Side-chain replacements in a nanobody directed at a UPF0261 domain

The target is a UPF0261 domain-containing protein from Pseudomonadota: MLAGALDLTTTEVCDLLFDGVLACGPERFDAIAHSQIPYVGSCGALDMVNFGSPATIPVKYADRLFYEHNAQVTLMRTTEQENIEMARWIGEKLNRCEGEVRFLIPEGGFSALDAPGQPFWDEKALQAFIHTLQETVIQTDKRRLVHYPFNINDPQFAQAAVENFKEIAKSPSH

The starting binder is a nanobody (VHH): DVQLQESGGGLVQAGGSLRLSCAASGSILSLNVIGWWRQAPGKEREFVARILFNGTKQLADSVKGRFTISIDSAENTLALQMNRLKPEDTAVYYCFAVLKDKYWGQGTQVTVSS

This is the structural model for those sequences.
């Protein structure tokens, strides 16, 4: 019996949509939809697109906010509009899932850089993601968005993720 | 809040040179990005050159080999050296910075006569 999936960091979606170096394929989430196993997901690191060294950053991003993680990794803050696009993309994928799905929303930010006082904190972009995801996802008794006041990296968020996973993995959904 | 002020624009014959300067109200070295954009009449604003937080320089393909971007930290200014100017380089040139928000200068006109 499959226990489920716990998938809190979905930055590969961000990189797929915006030309980052960690891009997933467009089939991301399809296995969850097909298998219908219990799924707990979140939006960890959706505040950022991952690039290599600064010289490799596409010129089309000439007016963006960057953060140097190290000499080989540069991060770019996603915009309000990009958060709308990500939320719509993810929400449409979640709507194809018919099993137990919980998508946990850390209202305190999507990464350590995306917290009040930190370089990538952008309340408008954060709220654009949350609002668009709420508009897009068709919530049911099995498919739910669950909001928490924590940052993705806060111990309370990790605890909430584990508790949500235990709840849906133990539930006799059949 | 970052204030940016450009200078050095003017009229020059094709093949000539100009040097643009941009003064910033705060330390240029503290900026995430600083650079130049330009806008020709009836066209959208386009990227010219930038310097990133670690000193990496990037230039648009259309100006590579002709333009050089640099920071004078002693004067706290950004410079754009424009050589072998062409009529298609005619535009208003804007100094541009990112700290957390985006900031624009007022622009300086560059006109290249044939």
């Amino acid at each position: 019996m499959l226990a489920g999936a716990l998938d809190l960091t979905t930055t590969e979606v961000c990189d797929l949509l915006f030309d980052g170096v960690l891009a997933c394929g467009p089939e991301r989430f399809d296995a969850i939809a097909h298998s219908q196993i219990p799924y707990v997901g979140s939006c960890g690191a959706l505040d950022m697109v991952n690039f290599g060294s600064p010289a490799t950053i596409p010129v089309k991003y000439a007016d963006r906010l960057f953060y140097e993680h190290n000499a080989q990794v540069t991060l770019m803050r996603t915009t309000e509009q990009e958060n709308i696009e990500m939320a719509r993309w993810i929400g449409e994928k979640l709507n194809r899932c018919e099993g137990e799905v919980r998508f946990l929303i850390p209202e305190g930010g999507f990464s350590a850089l995306d917290a009040p006082g930190q370089p990538f904190w952008d309340e408008k972009a954060l709220q654009a993601f949350i609002h668009t995801l709420q508009e897009t996802v068709i919530q049911t008794d099995k498919r739910r968005l669950v909001h928490y006041p924590f940052n993705i990296n806060d111990p309370q968020f990790a605890q909430a993720a584990v508790e949500n996973f235990k709840e849906i993995a133990k539930s006799p959904s059949h | 809040d970052v204030q940016l002020q450009e200078s050095g624009g003017g009229l020059v014959q094709a093949g000539g040179s100009l040097r643009l300067s941009c003064a910033a109200s705060g330390s240029i070295l503290s900026l995430n990005v600083i650079g130049w954009w330009r806008q020709a009449p009836g066209k959208e604003r386009e990227f010219v050159a930038r310097i990133l937080f670690n000193g990496t320089k990037q230039l648009a393909d259309s100006v590579k080999g002709r333009f050089t971007i640099s920071i004078d930290s002693a004067e706290n200014t950004l410079a754009l050296q424009m050589n072998r100017l062409k009529p298609e380089d005619t535009a208003v040139y804007y100094c541009f910075a990112v700290l957390k928000d985006k900031y624009w200068g007022q622009g300086t006109q560059v006109t290249v006569s044939s």

The site on the target runs from helical P54 and A55, through a loop bearing I57, V59 and A62 to R64, into a strand from L65 to E68. It also takes in strand residue T74 and the loop from Q118 to W121. Both chains are numbered sequentially, without an antibody numbering scheme. All structures and binding effects are model predictions, and experiments might show otherwise. Each round alters the current lead and is judged against it.

1. The replacement V33Q alters a CDR1 valine that rests against target F66. The result is a predicted gain, and the variant becomes the current lead. Glutamine hydrogen-bonds to the backbone of target A62 and R64, while some contacts in CDR2 rearrange. Its amide probably satisfies main-chain groups that valine cannot pair with.

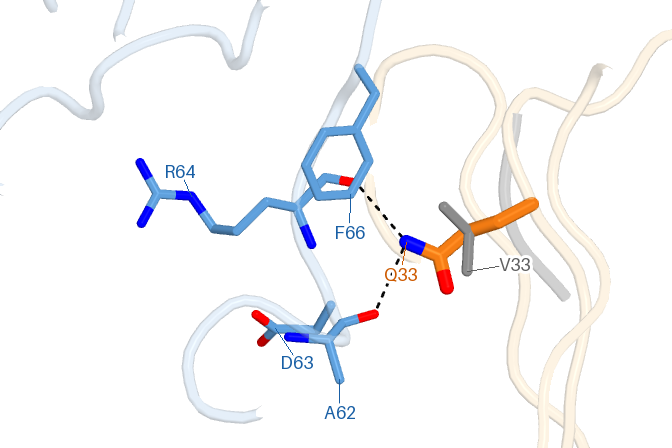
V33Q beside target A62, D63, R64 and F66, with the old side chain gray, the new one orange and target residues blue. The close-ups each come from a single predicted structure, whose polar contacts are dashed; the text counts only contacts that most of the models share.

2. N32W/V98A changes two neighbors of target L65: N32 in CDR1, which also touches F66 and hydrogen-bonds to its backbone, and V98 in CDR3. A large loss is predicted, and the pair is dropped. The complex cannot be modelled with confidence. Tryptophan may crowd the strand, or alanine may leave L65 uncovered.

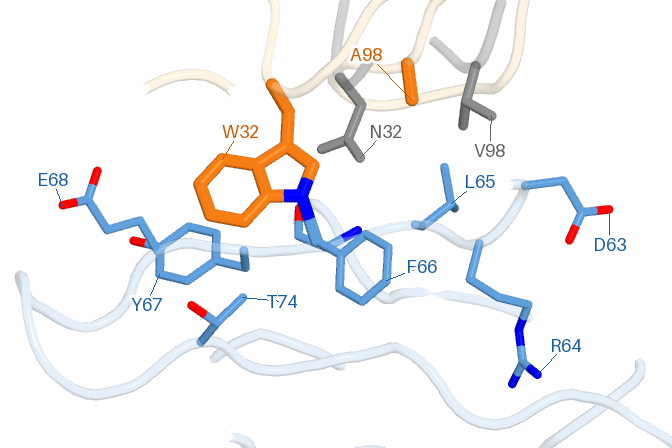
N32W/V98A with target residues D63 to E68 and T74.

3. N32E/F53N/F96Y replaces N32 again, along with CDR2 residue F53, which lies against target F66 and E68, and CDR3 residue F96, which meets target D63. The combination is predicted to be strongly deleterious and is discarded. No reliable binding geometry emerges. Glutamate cannot donate a hydrogen bond as N32 can, and asparagine gives up the ring at 53, but no single cause is isolated.

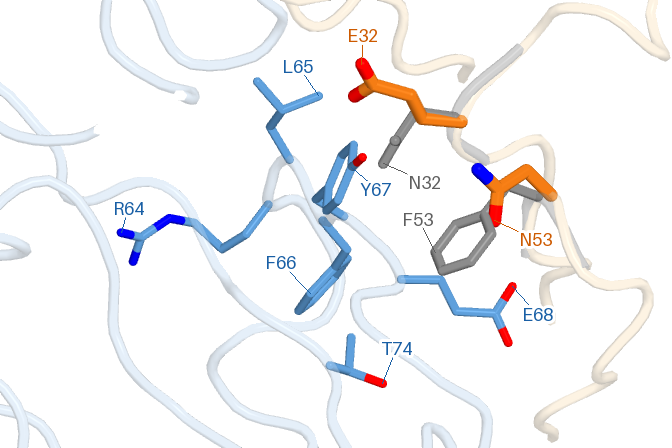
N32E/F53N laid onto the earlier pose, with target R64 to E68 and T74.

4. In L29S/N54G/T56V, CDR1 residue L29 has no lasting target contact, while in CDR2, N54 grazes target P54 and E68, and T56 leans on target P54. Together they give a large predicted gain, and all three enter the current lead. S29 and G54 have no persistent contacts, V56 stays on the proline, and binder F53 now reaches target T74. Valine may suit the nonpolar proline ring, and glycine may ease the CDR2 turn, though the contacts hardly explain so large a change.

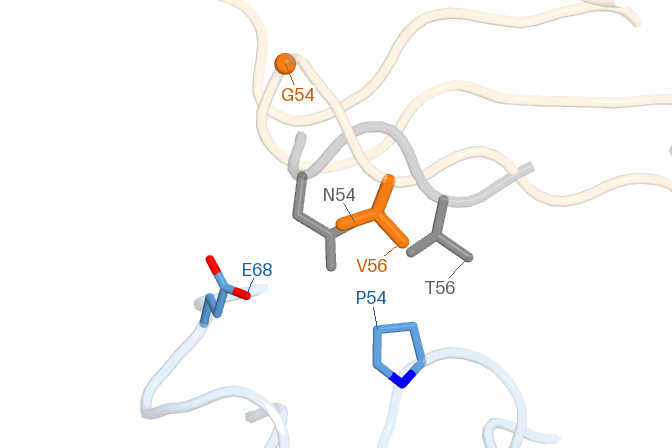
T56V/N54G near target P54 and E68.

5. Q58F/K100F removes two polar side chains. Q58 in CDR2 touches target P54 and hydrogen-bonds to its backbone, and K100 in CDR3 bonds to the backbone of target W121. The predicted loss is large, so the current lead stands. The variant has no dependable docking position. Phenylalanine can form neither bond, and either omission could matter.

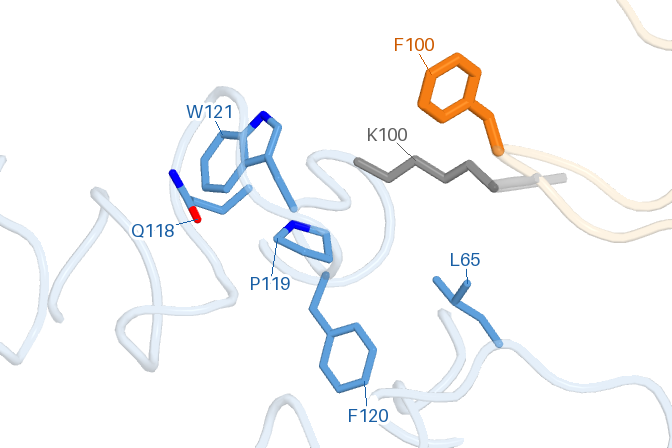
K100F laid onto the earlier pose, with target L65 and Q118 to W121.

6. S29L/Q33T restores leucine at a position without steady contacts and shortens the glutamine bonded to the backbone of target A62 and R64. This is predicted to be deleterious and is not kept. L29 remains unengaged, T33 only brushes those two residues, and several nearby contacts shift. Threonine is polar but probably too short to make the same bonds, although S29L may contribute.

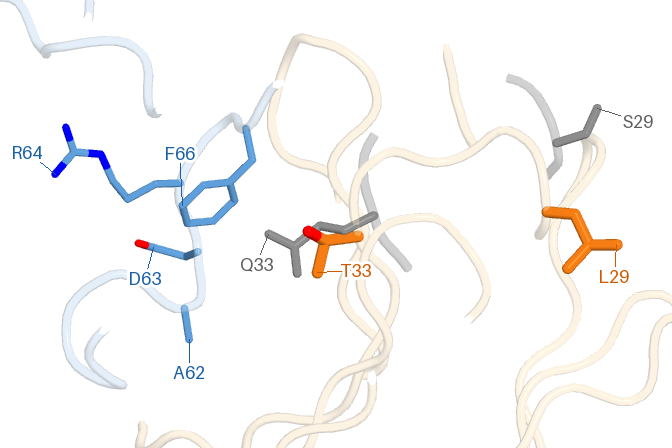
Q33T/S29L with target A62, D63, R64 and F66.

7. L52V trims a CDR2 leucine that contacts both P54 and F66 of the target. A predicted loss follows, and leucine stays. Valine leaves F66 and scarcely reaches P54, which binder F53 now touches. The longer side chain seems necessary to span the two nonpolar rings.

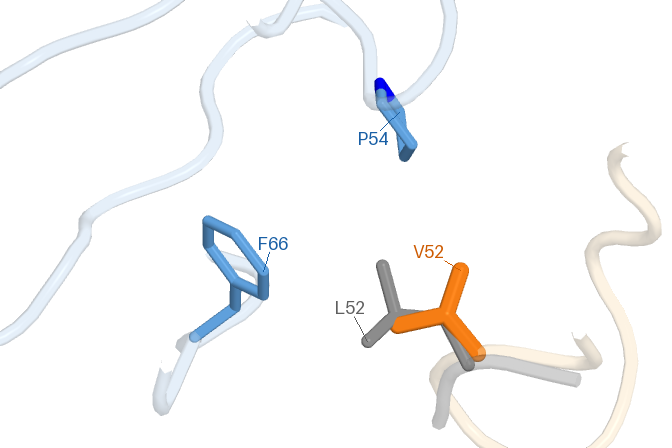
L52V with target P54 and F66.

8. K100D reverses the charge of the lysine bonded to the backbone of target W121. On its own it produces a large predicted loss and is rejected. The nanobody's placement becomes uncertain. Lysine presumably donates its hydrogen bond to a carbonyl oxygen, which a short, negative carboxylate cannot do.

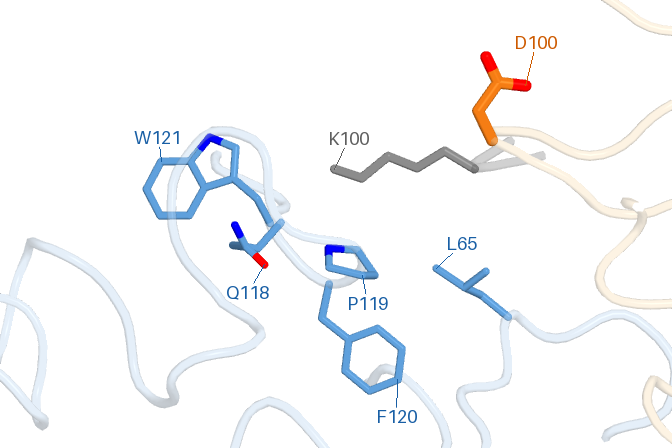
K100D with target L65 and Q118 to W121.

9. N32S/F53Q/K102R alters N32, at target L65 and F66; F53, now against target F66, Y67, E68 and T74; and CDR3 residue K102, which forms a salt bridge with target D63. The set is predicted to be strongly deleterious, leaving the current lead unchanged. S32 keeps the bond to the F66 backbone but loses its packing, R102 keeps the salt bridge, and Q53 only skims E68. Binder L52 and G54 pick up contacts with E68. Since both polar links survive, lost packing, particularly at 53, is the likeliest explanation.

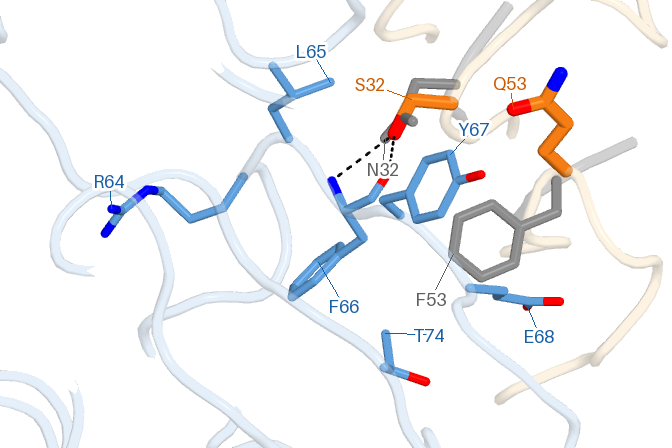
N32S/F53Q with target R64 to E68 and T74.

10. V56W/F96L enlarges the valine on target P54 and shrinks the phenylalanine beside target D63. The pair is predicted to be beneficial, and both are carried forward. W56 covers target P54 and A55, and L96 still meets D63. Binder K100 adds a bond to the backbone of target Q118, and binder F47 and R50 settle against target V59 and A62 respectively, while Q58 lets go of the proline. The broad indole may cover the helix better, but its share cannot be separated from that of F96L.

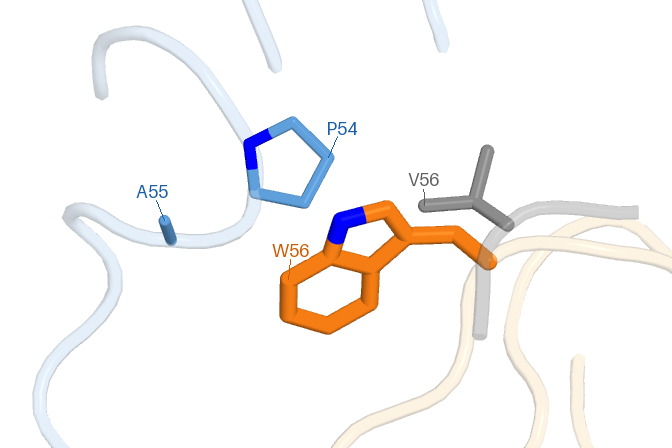
V56W with target P54 and A55.

11. F53Y/L99F adds a hydroxyl to the ring lying against target F66 to E68 and T74, and enlarges a CDR3 leucine that only grazes target L65. The outcome is a large predicted loss, and neither is retained. The nanobody shifts its pose, and neither new residue holds a steady contact. The original arrangement may lack room for the hydroxyl or for the added ring.

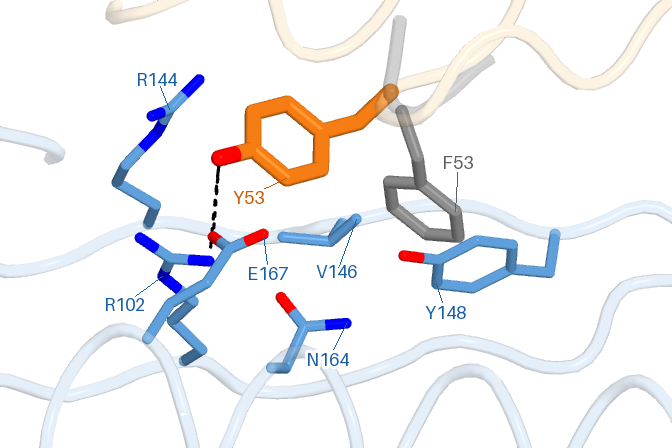
F53Y, with the old binder laid onto the new pose, and target R102, R144, V146, Y148, N164 and E167.

12. F53L/L99V/K100F changes the same two positions together with K100, now bonded to the backbone of target Q118 and W121. These replacements are predicted to be strongly deleterious and are set aside. No trustworthy complex is obtained. Losing lysine could suffice, as in round 8, so this says little about leucine at 53 or valine at 99.

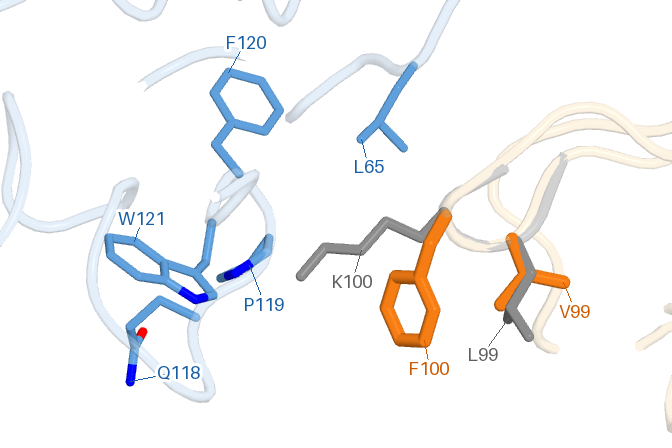
K100F/L99V laid onto the earlier pose, with target L65 and Q118 to W121.

13. K100E puts glutamate in place of the lysine that links to target Q118 and W121. The predicted loss is large, and lysine remains. The binding mode is again unresolved. Glutamate reaches farther than aspartate but likewise offers no donor, which suggests that added length does not compensate.

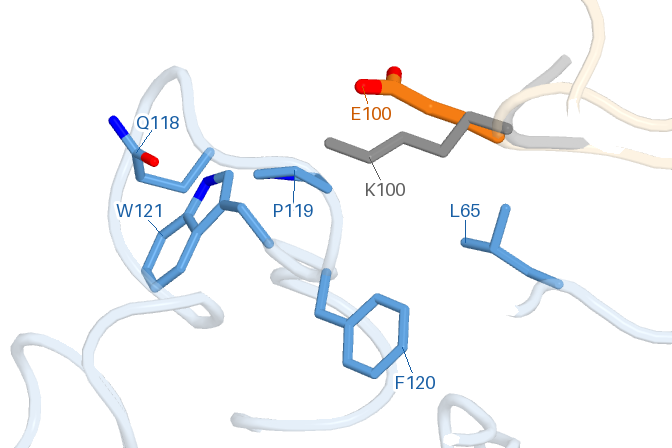
K100E laid onto the earlier pose, with target L65 and Q118 to W121.

14. K100L substitutes an uncharged, nonpolar side chain for the same lysine and its bonds to the target loop. It too is predicted to be strongly deleterious and is not adopted. Leucine rests against target P119 but forms neither hydrogen bond. Repulsion of an acid therefore cannot explain every loss here; the common factor appears to be the missing ammonium group.

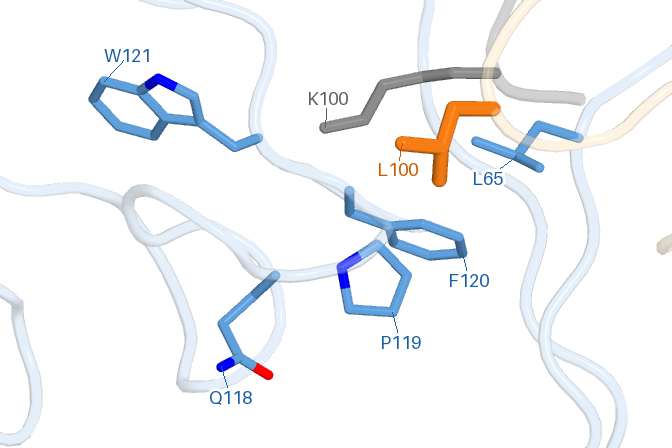
K100L with target L65 and Q118 to W121.

15. Q33T/W56T places threonine at the glutamine bonded to target A62 and R64 and at the tryptophan covering target P54 and A55. The prediction is a loss, so the current lead is kept. T33 makes only glancing contact with A62, R64 and F66, and T56 touches P54 alone. Binder Q58 gains a bond to the backbone of target I57, while K100 loses its bond to Q118. Shorter reach at either replaced position could be responsible.

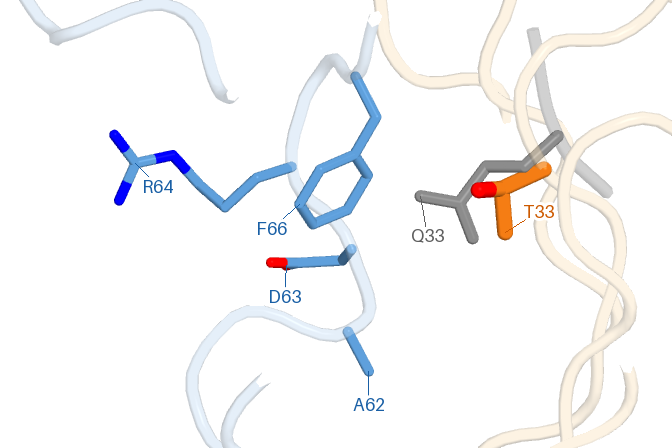
Q33T with target A62, D63, R64 and F66.

The best design is the lead from round 10. It carries L29S/V33Q/N54G/T56W/F96L, has a confidently modelled interface, and shows a large predicted gain over the start. Its sequence is: DVQLQESGGGLVQAGGSLRLSCAASGSISSLNQIGWWRQAPGKEREFVARILFGGWKQLADSVKGRFTISIDSAENTLALQMNRLKPEDTAVYYCLAVLKDKYWGQGTQVTVSS

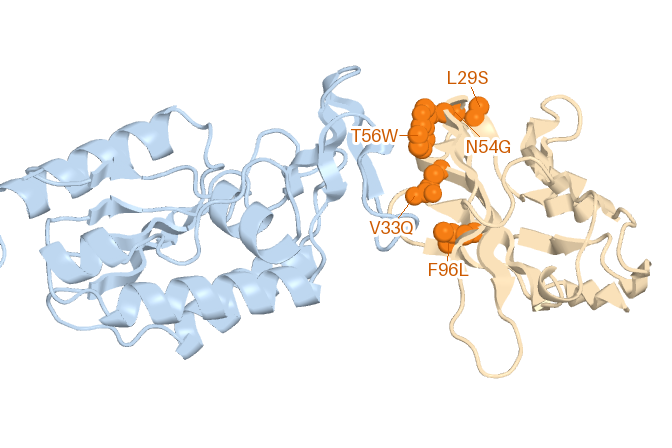
The final complex, with the target pale blue, the binder pale orange and side chains that differ from the start as orange spheres.

For this target, the predictions favor side chains that hydrogen-bond to its exposed backbone, with nonpolar packing alongside. Single replacements give the firmest guidance: lysine at binder position 100 for the backbone of target Q118 and W121, glutamine at 33 for that of A62 and R64, and leucine at 52 to bridge target P54 and F66. They argue against acidic or nonpolar residues at 100, and against valine at 33 or 52.

Combined replacements suggest, less firmly, keeping binder N32 at the backbone of target F66, an unmodified phenylalanine at 53 against the strand and T74, and a broad nonpolar residue at 56 over target P54 and A55. Every variant that altered 32 or 53 has a large predicted loss, and both with threonine at 33 also fall behind. The remaining modelled contacts were never tested singly: binder W37, F47 and R50 around target A62, L96 and the salt bridge from K102 at target D63, and V98 at target L65.